# Minibinder substitutions at a helical patch of an OmpA family protein

The target is an OmpA family protein from a Gammaproteobacteria bacterium, possibly just one domain of it: MVPTDDDGRAVSTTFNFEFDKSDISTADFTRLQQIAKRLTEHRDRTATISGHCDERGTREYNLALGERRAKAVADFLMSAGVRESQITTKSMGEEVPLDAASTEAAWAKNRRAVIDIR

The starting design is a 94-residue minibinder: SKLSPEEVKKKNDEIAKAAAAFIGKLLIEKQGKKLEIDPSLPFKERIREAFKVLVKLYKNGDISKSQIKAVLKFYSRYNEEAKEAAEEAMKEIQ

The site combines the target's loop residues D23 and I24, helical T26 and F29, and a helical stretch from K71 to A80. The binder's third helix supplies most contacts, through Q67, A70, V71, F74, R77 and Y78. From its first helix, K11 forms a salt bridge with target D23, A18 meets target F29, and F22 covers target S79 and A80.

All structures and binding effects here come from calculation, with nothing measured. Each mutant is built on the working design, meaning the best so far, and compared with it. Substitutions always refer to the binder.

## The third helix, from target D75 to the D23 loop

With R77T, the binder is predicted to fall far short of the working design. R77 lies against target A72 and forms a salt bridge with target D75, whereas the short, neutral threonine makes no lasting contact. Binder K73 picks up a bridge to D75, apparently without making up the loss, and binder Q67 loses its packing against target S79.

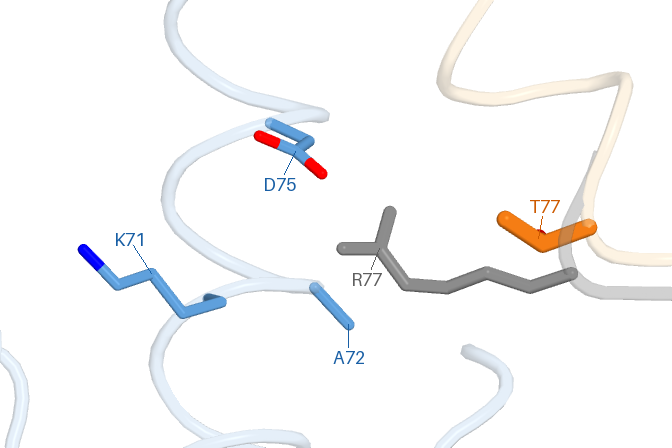
R77T near target K71, A72 and D75, with the old side chain gray, the new one orange and target residues blue. Throughout, dashed lines are the polar contacts of just the one model drawn; the description keeps to bonds found in a majority of the models.

Per the model, Y78F probably lowers affinity sharply. Y78 rests against target D23 and hydrogen-bonds to the backbone of target I24, while the mutant cannot be placed reliably. Phenylalanine lacks only the hydroxyl, which suggests that this bond to the loop is an important anchor.

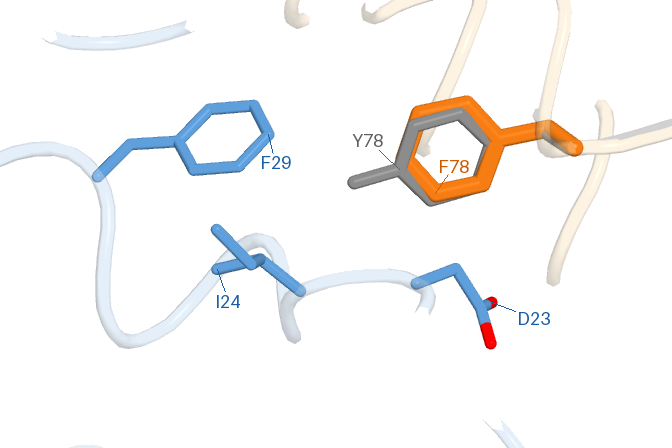
Y78F overlaid on the earlier design's pose, with target D23, I24 and F29.

R77Q is computed to be very unfavorable for binding. Glutamine only grazes target S22, D23, I24 and A72, and cannot replace arginine's salt bridge. Again binder K73 pairs with target D75 and binder Q67 loses packing against target S79. A longer polar side chain seems insufficient without the charge.

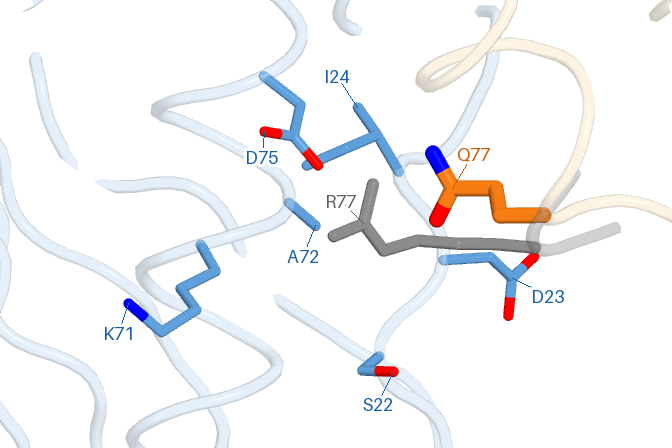
R77Q with target S22, D23, I24, K71, A72 and D75.

The A70R mutant badly underperforms the working design in the prediction. A70 nestles its methyl group against target D75, M78 and S79, but with arginine no dependable complex emerges. Although the charge could complement D75, the helices may sit too close here for so large a residue.

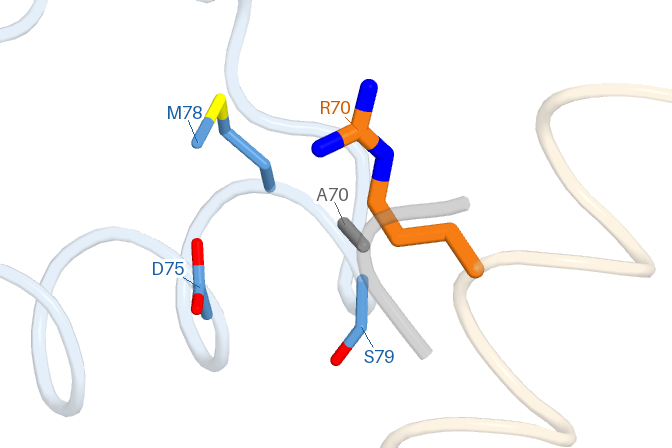
A70R with target D75, M78 and S79.

A70V likely causes a steep drop in modelled affinity. Alanine's fit against target D75, M78 and S79 gives way to an uncertain binding mode. Valine adds little volume, so space appears tight, though its branching also suits helices less well.

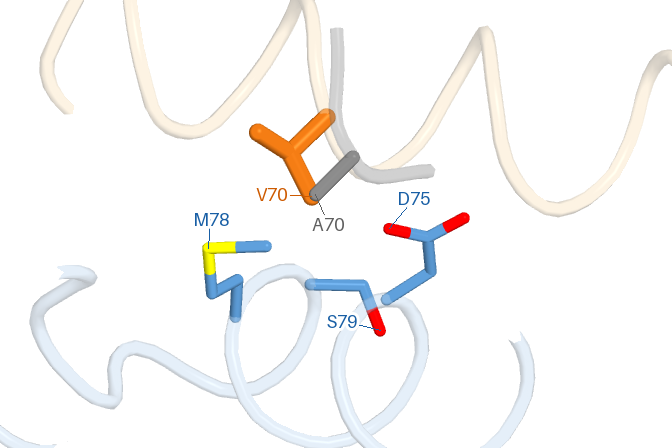
A70V facing target D75, M78 and S79.

R77F is predicted to be highly unfavorable. Arginine's contacts with target A72 and D75 are replaced by no trustworthy arrangement. An aromatic ring offers packing surface but cannot form a salt bridge, so this result also points to a need for positive charge.

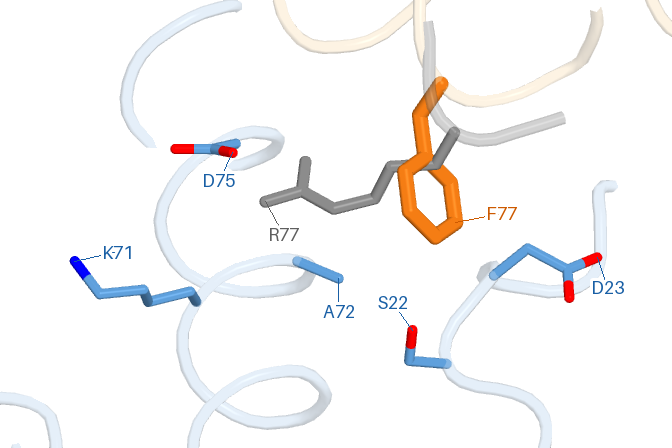
R77F with target S22, D23, K71, A72 and D75.

## Around target S79 and T26

With Q67H, the binder is expected to underperform the working design. Like glutamine, histidine contacts target S79 and hydrogen-bonds to its backbone. Elsewhere, binder A70 loses contact with S79 and binder K73 gains a salt bridge to target D75. The stiffer ring may preserve the hydrogen bond at the cost of slightly shifting the helix.

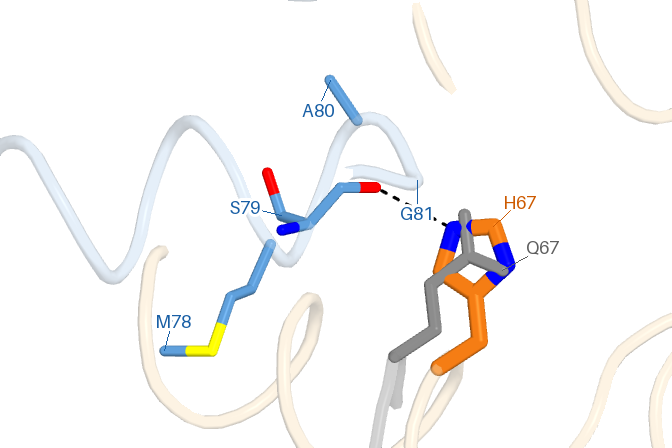
Q67H with target M78, S79, A80 and G81.

According to the model, A70K probably weakens binding greatly. Where alanine fits against target D75, M78 and S79, lysine leaves the complex poorly defined. As with arginine, a potential partner for D75 does not seem to justify the extra bulk.

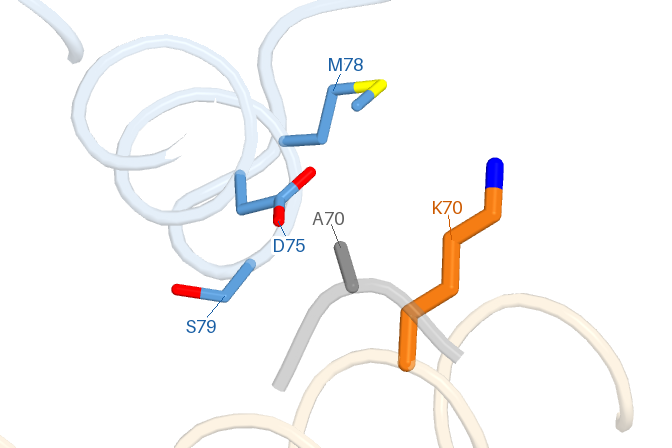
A70K beside target D75, M78 and S79.

E14Y, on the first helix, comes out as strongly unfavorable for predicted binding. E14 only brushes target T26, yet the tyrosine mutant has no reliable placement. That faint contact does not explain so large an effect, though a rigid ring might crowd the edge of the interface.

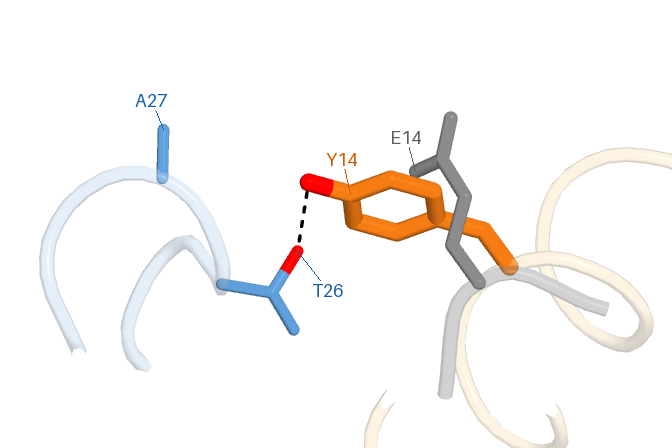
E14Y with target T26 and A27.

The Q67M mutant trails the working design by a wide margin in the calculation. Glutamine's packing and hydrogen bond at target S79 give way to an unresolved docking. Methionine is similar in size but cannot donate that bond, which may be why it fares worse than histidine.

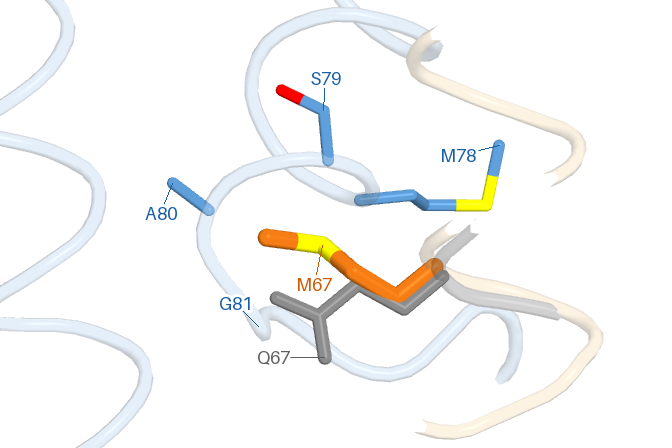
Q67M overlaid on the earlier design's pose, with target M78, S79, A80 and G81.

## The D23 loop and the D75–S79 surface

Modelling suggests that Y78R cuts affinity severely. Arginine could in principle pair with target D23, but no convincing complex replaces tyrosine's contacts with D23 and I24. Taken with Y78F, this implies that the position needs both the ring and its hydroxyl.

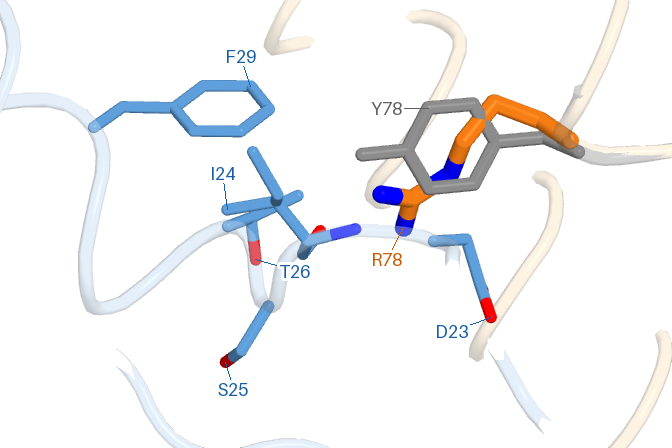
Y78R overlaid on the earlier design's pose, with target D23, I24, S25, T26 and F29.

A70P is computed to be very unfavorable. The mutant finds no secure position to replace alanine's fit against target D75, M78 and S79. Proline is bulkier and lacks the backbone NH needed within a helix, so it may also distort the binder.

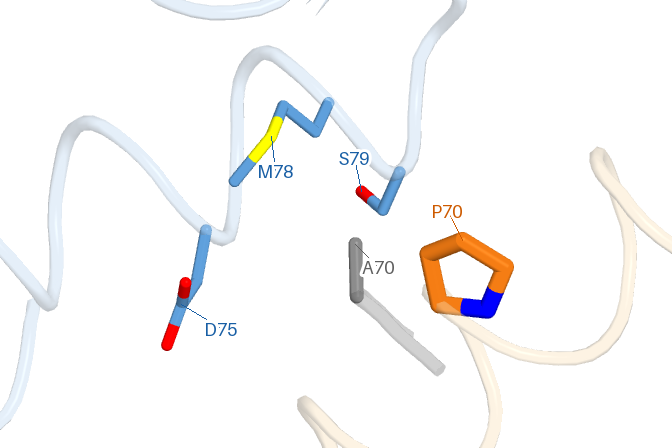
A70P opposite target D75, M78 and S79.

With A70L, the binder is predicted to do far worse than the working design. Alanine's contacts with target D75, M78 and S79 again yield to an uncertain complex. Leucine is uncharged and favors helices, leaving size as the simplest explanation shared by the substitutions here.

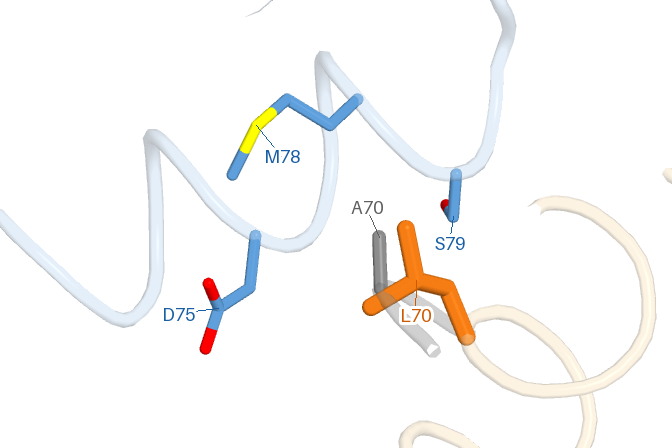
A70L alongside target D75, M78 and S79.

Per the model, K73R probably boosts affinity. K73 hardly reaches target D75, whereas R73 lies against it and forms a salt bridge. Arginine's longer reach and broad guanidinium group plausibly let it engage the carboxylate alongside binder R77. This mutant becomes the working design.

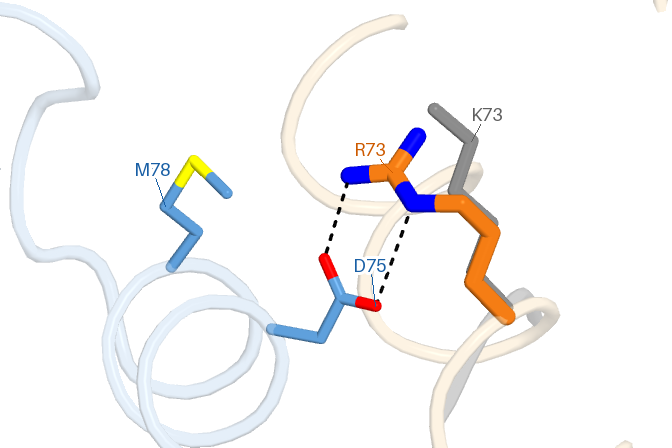
K73R with target D75 and M78.

V71A, added to K73R, is predicted to be favorable for binding. V71 presses against target S79, while alanine only skims it, so added contact at this position cannot explain the gain. Alanine may relieve crowding or stabilize the binder's helix. The working design now carries K73R/V71A.

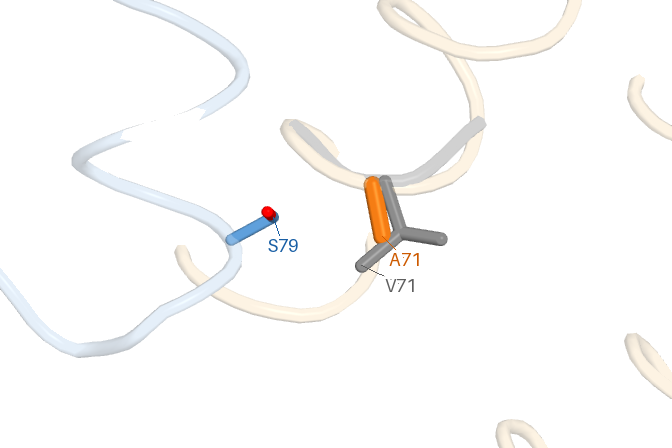
V71A with target S79.

## The hydrophobic center and its edges

The F74L mutant performs about like the working design in the prediction. F74 spans target I24, F29, A72, D75 and F76, while leucine keeps only the contact with F76. The contacts do not explain this tolerance, although both residues are hydrophobic. The working design retains F74.

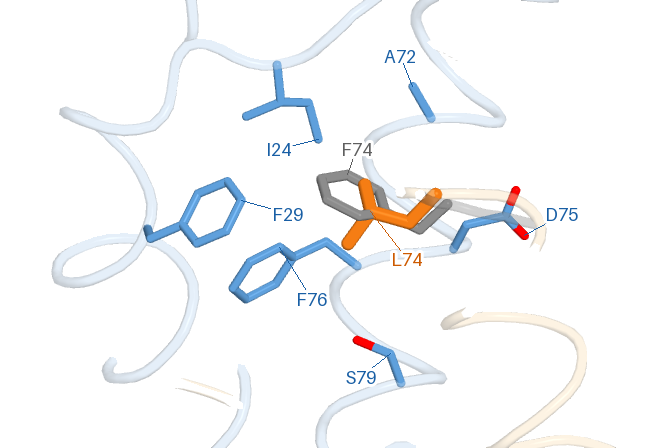
F74L with target I24, F29, A72, D75, F76 and S79.

E14M probably leaves modelled affinity much as it is. Methionine, like glutamate, only brushes target T26. The negative charge thus seems dispensable, and a flexible chain may fit where tyrosine's ring does not. E14 stays.

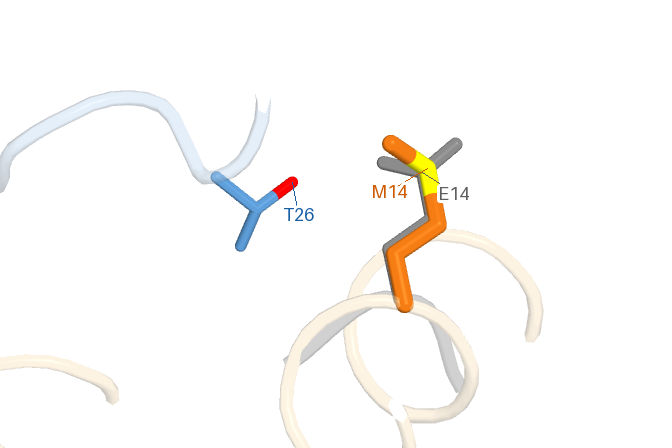
E14M with target T26.

A70R, now on the K73R/V71A background, is predicted to be strongly unfavorable. Arginine retains alanine's contacts with target M78 and S79 and forms salt bridges with target D75 and E84. However, binder K11 loses its bridge to target D23, and binder R73 and F74 lose their packing against D75. The large side chain seems to gain local interactions by unsettling the wider interface.

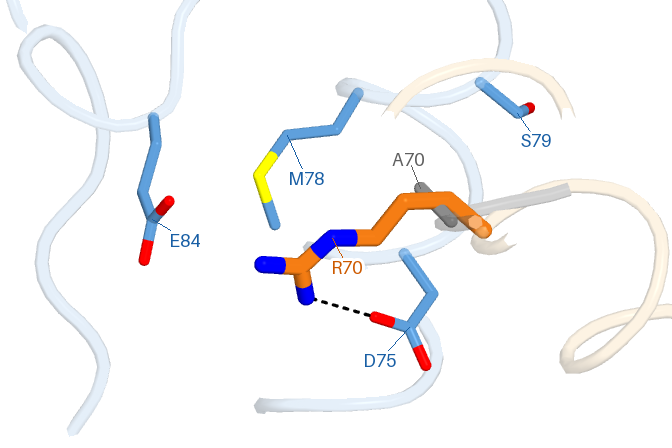
A70R with target D75, M78, S79 and E84.

## The whole interface

The best design overall is K73R/V71A, with a confidently modelled interface and far better predicted binding than the start: SKLSPEEVKKKNDEIAKAAAAFIGKLLIEKQGKKLEIDPSLPFKERIREAFKVLVKLYKNGDISKSQIKAALRFYSRYNEEAKEAAEEAMKEIQ

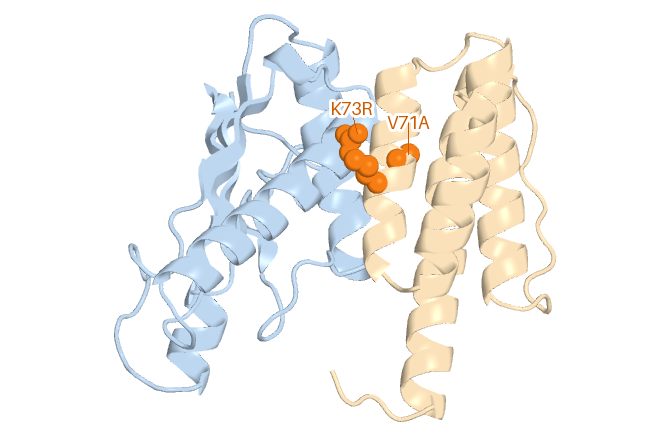
The final complex, with the target pale blue, the binder pale orange and side chains differing from the start as orange spheres.

The predictions favor arginines at binder positions 73 and 77, both paired with target D75. At the ends of this binding surface, they favor side chains that hydrogen-bond to the target's backbone: tyrosine at binder 78 for target I24, and glutamine at binder 67 for target S79. Facing the target's helix around S79, they favor alanine at binder 70 and 71.

Binder 74 accepts phenylalanine or leucine against target F76. Binder K11, A18, F22 and Y75 complete the modelled interface, but are not varied, so their requirements remain unknown.

The calculations argue against anything larger than alanine at binder 70, even when it adds salt bridges. They also disfavor removing the charge at binder 77, giving up either hydrogen bond to the target's backbone, or placing tyrosine at binder 14.